# Nanobody variants against a Sphingobacteriaceae response regulatory domain

The target was a response regulatory domain-containing protein from Sphingobacteriaceae.

Target sequence: MANFRINMLVIDDDDINIFIIKKVIEKTGYEVDMISKSNGQLAVDYLSSIANNVEIFPHIILVDINMPVLNGWEFLEVYEKLNIQRQKVFLYMLSSSVYEYDIEKAKGFKAVDGFISKPLTIERLKELLQVVTP

Starting nanobody, numbered sequentially: QWQLVESGGGLVQAGGSLRLSCTASGFTHIIDDMGWYRQTAGNEREWVALIKKGGAARYADSVKGRFTISRDNAKNTVYLQMNSLKPEDTAVYYCTAEILISPGFFRFYWGQGTPVTVSS

Structure prediction before any mutation:
Amino acid sequence: MANFRINMLVIDDDDINIFIIKKVIEKTGYEVDMISKSNGQLAVDYLSSIANNVEIFPHIILVDINMPVLNGWEFLEVYEKLNIQRQKVFLYMLSSSVYEYDIEKAKGFKAVDGFISKPLTIERLKELLQVVTP
Amino acid sequence: QWQLVESGGGLVQAGGSLRLSCTASGFTHIIDDMGWYRQTAGNEREWVALIKKGGAARYADSVKGRFTISRDNAKNTVYLQMNSLKPEDTAVYYCTAEILISPGFFRFYWGQGTPVTVSS
Repeated sequence: MANFRINMLVIDDDDINIFIIKKVIEKTGYEVDMISKSNGQLAVDYLSSIANNVEIFPHIILVDINMPVLNGWEFLEVYEKLNIQRQKVFLYMLSSSVYEYDIEKAKGFKAVDGFISKPLTIERLKELLQVVTP
Repeated sequence: QWQLVESGGGLVQAGGSLRLSCTASGFTHIIDDMGWYRQTAGNEREWVALIKKGGAARYADSVKGRFTISRDNAKNTVYLQMNSLKPEDTAVYYCTAEILISPGFFRFYWGQGTPVTVSS
């Protein structure tokens, strides 16, 4: 647990949510290097710039559905076409609510590993981090 | 931890039938929905069919009346019976599963795919 550092990318334009996620991570006891991007385009640019650097490429990406400038769905469309991951990346969609339409839409993206309604609790975050730990 | 293993793909002549199966293993959570997608080269993935844990099934219009989805919850296996196959059904078929981890937290899994070729 403490011996493996997890690279996490959070794509969300809500600074309050970013702060909450950081505080919840601290409570899990996992060592996580978190980077946030406030929209999908900034996230695409970041991931493209680090595509060949496995040491910092995310193990986990959390993607909010509703964002300005390349929303979560549009980000996924671009991300899948880039085909830039060199190792398994676990990607979860985040939403304020659990609408079946959004869950069904998320399932249509092969890159998407799951769907989480906010808030991201300690328990949910531990489940998420445990999957990537060797 | 989770594995989805597809089988039953292959080459068949138009008008023929194939039965795909997919078994989920290595799980400790409830498997909610199971289903199938397909993809041809250069195209987006197309939803084919979905079956809920309770047995309710839905189909894409392109396969209604020809394909039947079923599941065996005891074996965590989903089946796709494909009848009256057409060359247009040629694709790689992917099994999918939705795992309920807790309320509001779902995990999605995809199989590695099984190719189906329908010759005319």

All structures and binding outcomes described here came from computation, not from experiment.

## p.Gly104Lys

Relative to the starting design, p.Gly104Lys was expected to hurt binding. Gly104, in the nanobody's CDR3, had formed a backbone-to-backbone hydrogen bond with target Ser117. A long, charged side chain may have been difficult to accommodate there, but the candidate could not be placed reliably, and it was dropped.

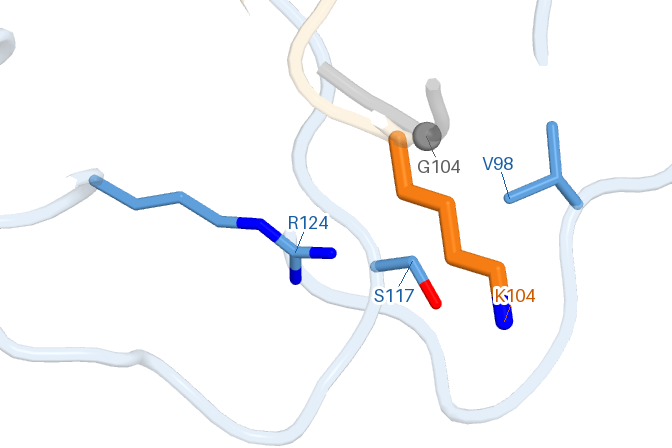
The p.Gly104Lys site, with the old residue gray, the new one orange, and target Val98, Ser117 and Arg124 blue. The close-ups each come from a single predicted structure, whose polar contacts are dashed; only those that persist from model to model count as bonds in the text.

## p.Phe108Ser

The CDR3 change p.Phe108Ser was expected to hurt severely. Phe108 had rested against target Ile103, Ala106, Lys107 and the stretch from Val112 to Phe115, pairing its backbone with that of Asp113. No dependable binding geometry emerged with serine, probably too small and polar to replace the ring. The starting design remained the current lead.

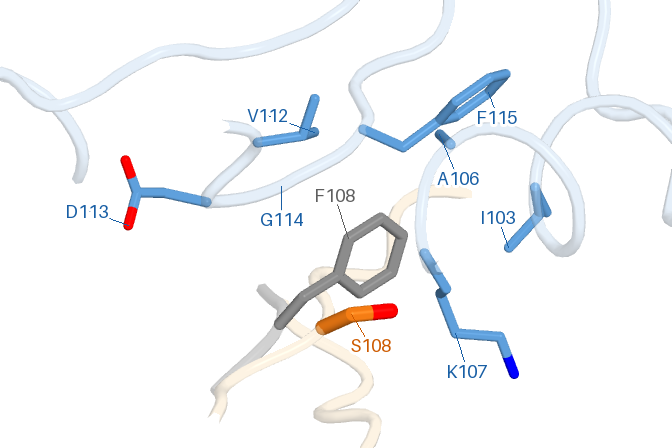
The p.Phe108Ser variant laid onto the earlier pose, near target Ile103, Lys107 and Phe115.

## p.Lys52Ala + p.Phe108Leu

Together, p.Lys52Ala + p.Phe108Leu were expected to hurt and were not kept. Alanine removed a CDR2 salt bridge to target Glu100. Leu108 preserved the backbone bond to target Asp113 but no longer reached Ile103, Ala106, Val112 or Phe115. Either loss could have been responsible, and a new hydrogen bond from nanobody Ser102 to target Glu127 did not compensate.

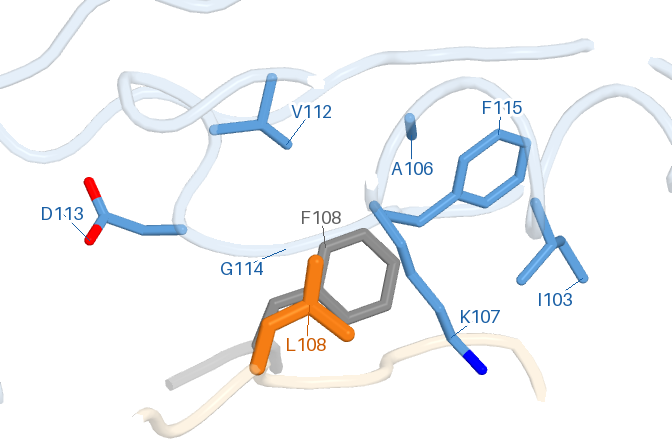
The p.Phe108Leu change among target Ile103, Ala106, Lys107 and Val112 to Phe115.

## p.Asp33Glu

In CDR1, p.Asp33Glu was expected to help, and this candidate became the current lead. Both acids formed a salt bridge with target Lys107, although glutamate also approached the like-charged target Glu100. In the framework, Glu44 gained contact with target Phe109, and Arg45 a backbone hydrogen bond with target Gly108. The longer side chain may have maintained the bridge while letting the framework settle closer.

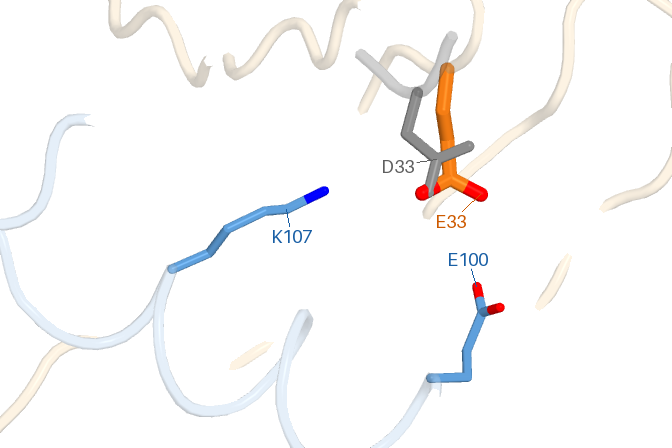
The p.Asp33Glu change beside target Glu100 and Lys107.

## p.Ala57Thr

The change p.Ala57Thr was expected to make little difference and was set aside. Neither residue at this CDR2 position engaged the target consistently. The newly acquired contacts of nanobody Glu44 and Arg45 disappeared without evident cost, which cautioned against giving them much weight.

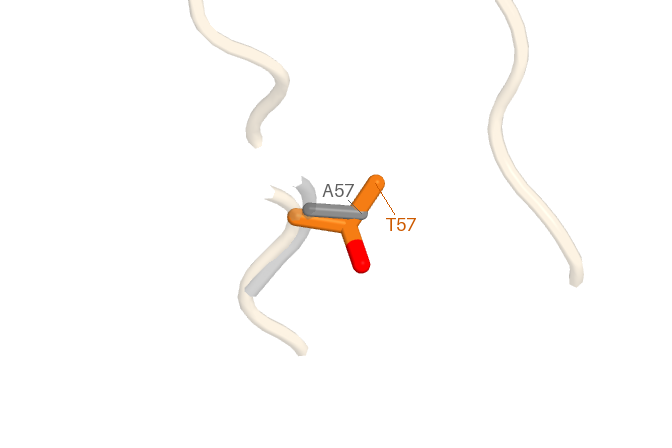
The p.Ala57Thr change, with no target residue near enough to draw.

## p.Glu98Met

In CDR3, p.Glu98Met was expected neither to help nor to hurt, and the current lead stood. Glu98 had formed a salt bridge with target Lys107, whereas methionine only grazed that residue and target Ile103. Nanobody Glu44 also left target Phe109. The bridge apparently offered little net benefit.

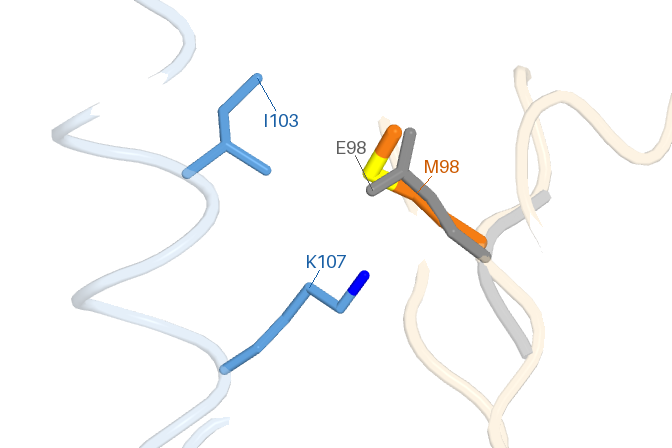
The p.Glu98Met change beside target Ile103 and Lys107.

## p.Asp32Glu

Predicted binding was essentially unchanged by p.Asp32Glu, which was not adopted. Unlike its CDR1 neighbor at position 33, this residue made no lasting target contact with either side chain, so extra reach presumably had nothing to offer.

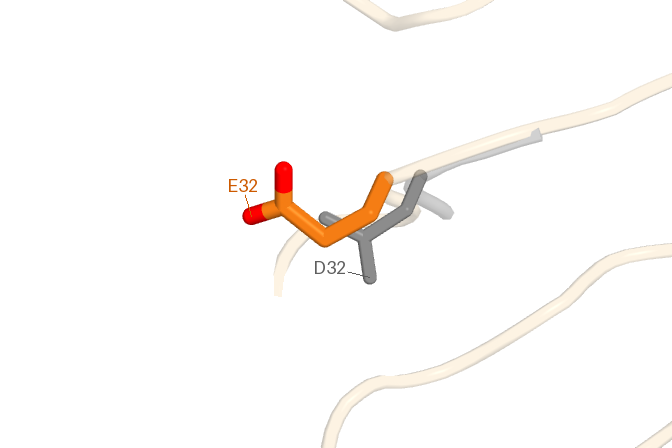
The p.Asp32Glu change, with no target residue within drawing range.

## p.Glu98Gln

The change p.Glu98Gln was expected to help and joined Glu33 in the current lead. A hydrogen bond replaced the salt bridge to target Lys107. Nanobody Ile101 gained packing against target Glu127, and nanobody Arg107 bonded to that residue's backbone, while Glu44 and Phe106 lost contact with target Phe109 and Val98, respectively.

With nanobody Glu33 already paired to the lysine and target Glu100 nearby, another acid may have crowded the site with negative charge. Glutamine removed that charge while keeping a polar interaction that methionine had lacked.

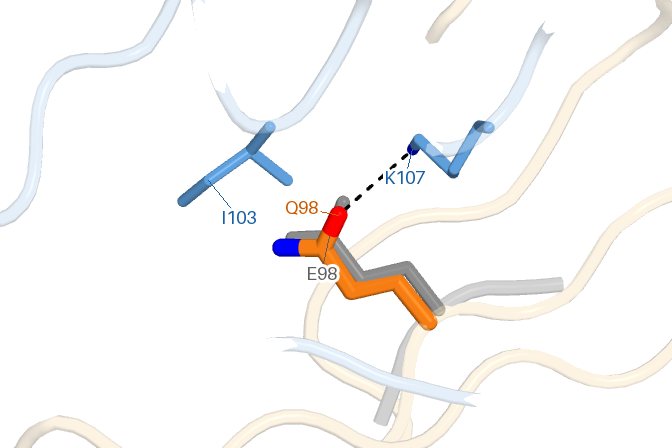
The p.Glu98Gln change with target Ile103 and Lys107.

## p.Ser102Val + p.Pro103Thr

The CDR3 pair p.Ser102Val + p.Pro103Thr was expected to help, and both changes were carried forward. Serine had merely brushed target Arg124, whereas valine lay against the helical residues Glu123, Arg124 and Glu127. Threonine retained proline's backbone hydrogen bond to target Arg124. Elsewhere, nanobody Gln39 bonded to target Lys110 and Gln98 packed against target Lys107, while nanobody Arg107 lost its bond to target Glu127.

Charged side chains have hydrocarbon stems that valine can cover, a plausible source of the gain, although neither change was tested alone.

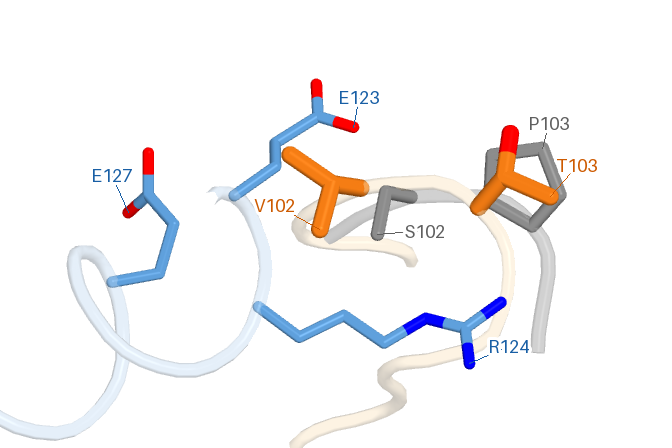
The p.Ser102Val + p.Pro103Thr changes beside target Glu123, Arg124 and Glu127.

## p.Phe108Asp

The candidate bearing p.Phe108Asp was expected to bind far less well and was discarded. It yielded no trustworthy arrangement of the complex. Aspartate probably could not cover the largely nonpolar target patch occupied by the ring, and burying its charge would have been costly.

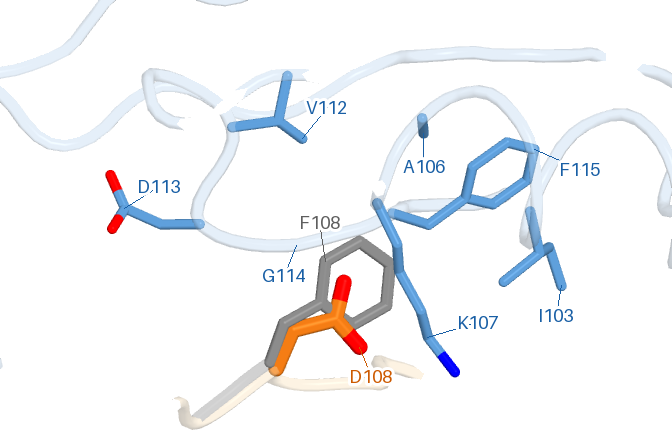
The p.Phe108Asp variant superimposed on the earlier pose, near target Ile103, Asp113 and Phe115.

## p.Gln98Glu

The reversion p.Gln98Glu was expected to hurt, so glutamine stayed. Glutamate still packed against target Lys107 and restored the salt bridge, but nanobody Gln39, Trp47 and Arg58 lost contacts with target Lys110, Glu104 and Glu100, respectively. The predicted preference for amide over acid thus held in a second background.

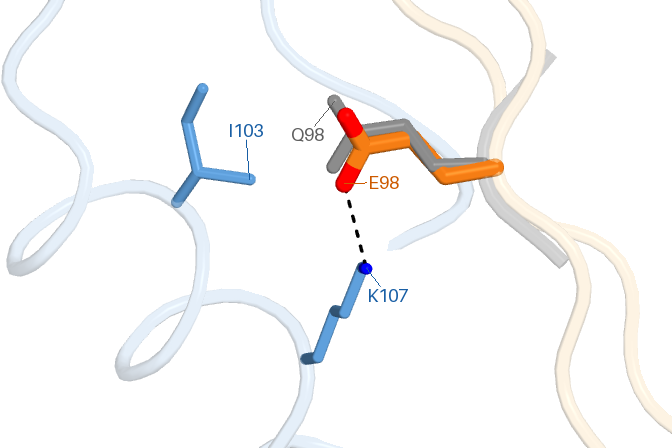
The p.Gln98Glu change near target Ile103 and Lys107.

## p.Gly104Ile

Introducing p.Gly104Ile was expected to hurt, leaving the current lead in place. Isoleucine kept the backbone bond to target Ser117 and added packing against target Val98 and Ser117. However, nanobody Val102 and Arg58 lost packing against target Glu127 and Glu100, respectively. Taken with the lysine result, this suggested that the loop depended on glycine's small size or backbone freedom.

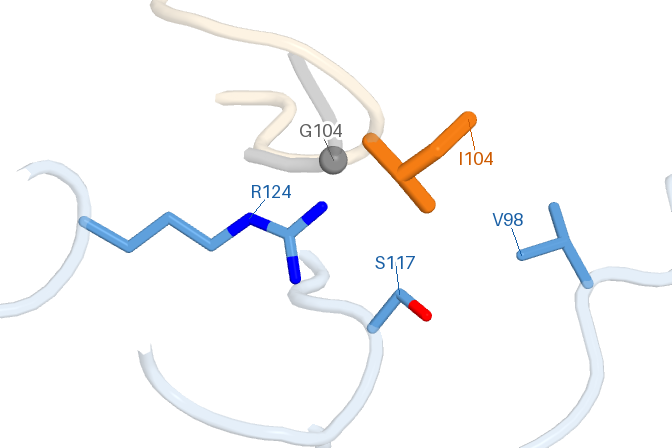
The p.Gly104Ile change with target Val98, Ser117 and Arg124.

## p.Phe108Glu

The change p.Phe108Glu was expected to hurt greatly and was rejected. The nanobody could not be positioned with confidence. Although longer than aspartate, glutamate likewise offered charge where the ring had met target Ile103, Val112 and Phe115, consistent with a need for broad nonpolar coverage.

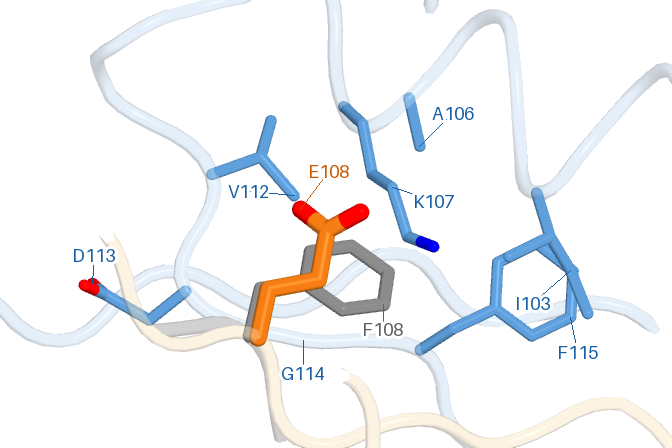
The p.Phe108Glu variant overlaid on the earlier pose, near target Ile103, Val112 and Phe115.

## p.Thr103Ala + p.Phe105Trp

Combining p.Thr103Ala + p.Phe105Trp was expected to hurt severely, and neither was retained. Ala103 kept the backbone bond to target Arg124, and tryptophan, like phenylalanine, touched target Tyr92, Ile116, Arg124, Glu127 and Leu128. Nanobody Trp47, Arg58 and Val102 lost some packing, but the contacts did not explain so large a penalty. The bigger ring may have fitted poorly, or threonine may have supported the loop.

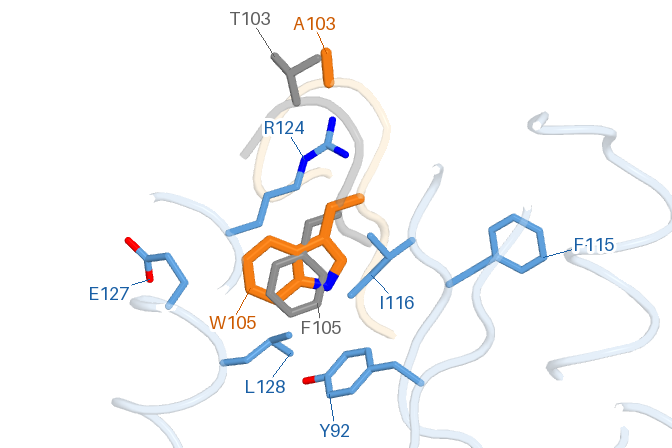
The p.Thr103Ala + p.Phe105Trp changes among target Tyr92, Phe115, Ile116, Arg124, Glu127 and Leu128.

## p.Gln98Arg + p.Val102Ser

The pair p.Gln98Arg + p.Val102Ser was expected to hurt greatly, and the current lead was kept. Arg98 exchanged glutamine's contacts with target Lys107 for salt bridges to target Glu100 and Glu104 and packing against Ile103. Ser102 gave up valine's packing along the target helix. Among other shifts, nanobody Gln39 lost its bond to target Lys110, and Arg45 approached that like charge. The new bridges did not rescue the candidate, though the penalty could not be assigned to either change alone.

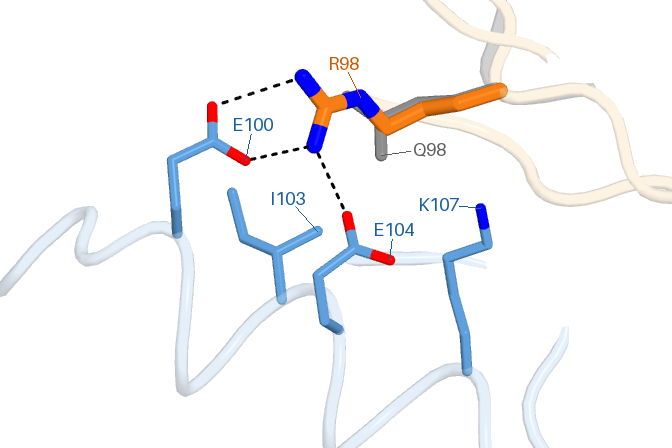
The p.Gln98Arg change beside target Glu100, Ile103, Glu104 and Lys107.

## The resulting design and the target's preferences

The best design carried p.Asp33Glu + p.Glu98Gln + p.Ser102Val + p.Pro103Thr. It was predicted to bind far better than the starting nanobody, with a confidently modelled interface.

Final sequence: QWQLVESGGGLVQAGGSLRLSCTASGFTHIIDEMGWYRQTAGNEREWVALIKKGGAARYADSVKGRFTISRDNAKNTVYLQMNSLKPEDTAVYYCTAQILIVTGFFRFYWGQGTPVTVSS

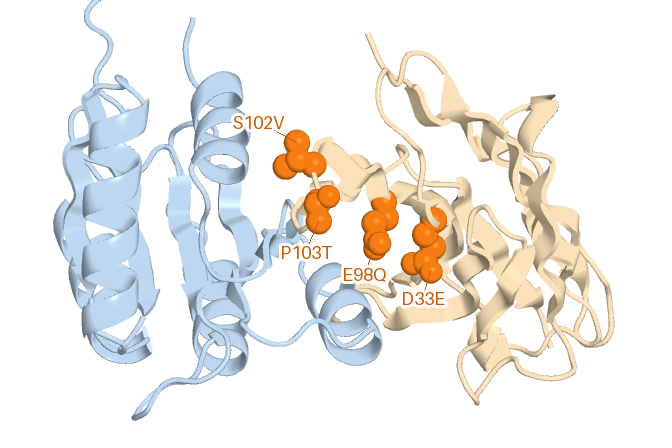
The final complex, with the target pale blue, the nanobody pale orange, and side chains differing from the start as orange spheres.

The predictions favored a CDR3 whose backbone, at Gly104, Phe106 and Phe108, paired with target Ser117, Phe115 and Asp113. Phenylalanine outperformed every alternative tried at nanobody position 108, as did glycine at 104. Phe105 covered the target surface around Tyr92 and Leu128, and nonpolar Val102, together with Thr103, suited the adjoining helix.

Around target Lys107, the preferred partners were glutamate at position 33 and a neutral amide at 98. Basic Lys52 and Arg58 in CDR2 complemented the target's acidic Glu100 and Glu104, while nanobody positions 32 and 57 tolerated modest changes.

The predictions disfavored small polar or acidic residues at 108, bulk at 104, and a return to acid at 98. They also disfavored Ala52 with Leu108, Ala103 with Trp105, and Arg98 with Ser102, each judged only as a pair. Additional salt bridges or packing did not by themselves ensure stronger predicted binding.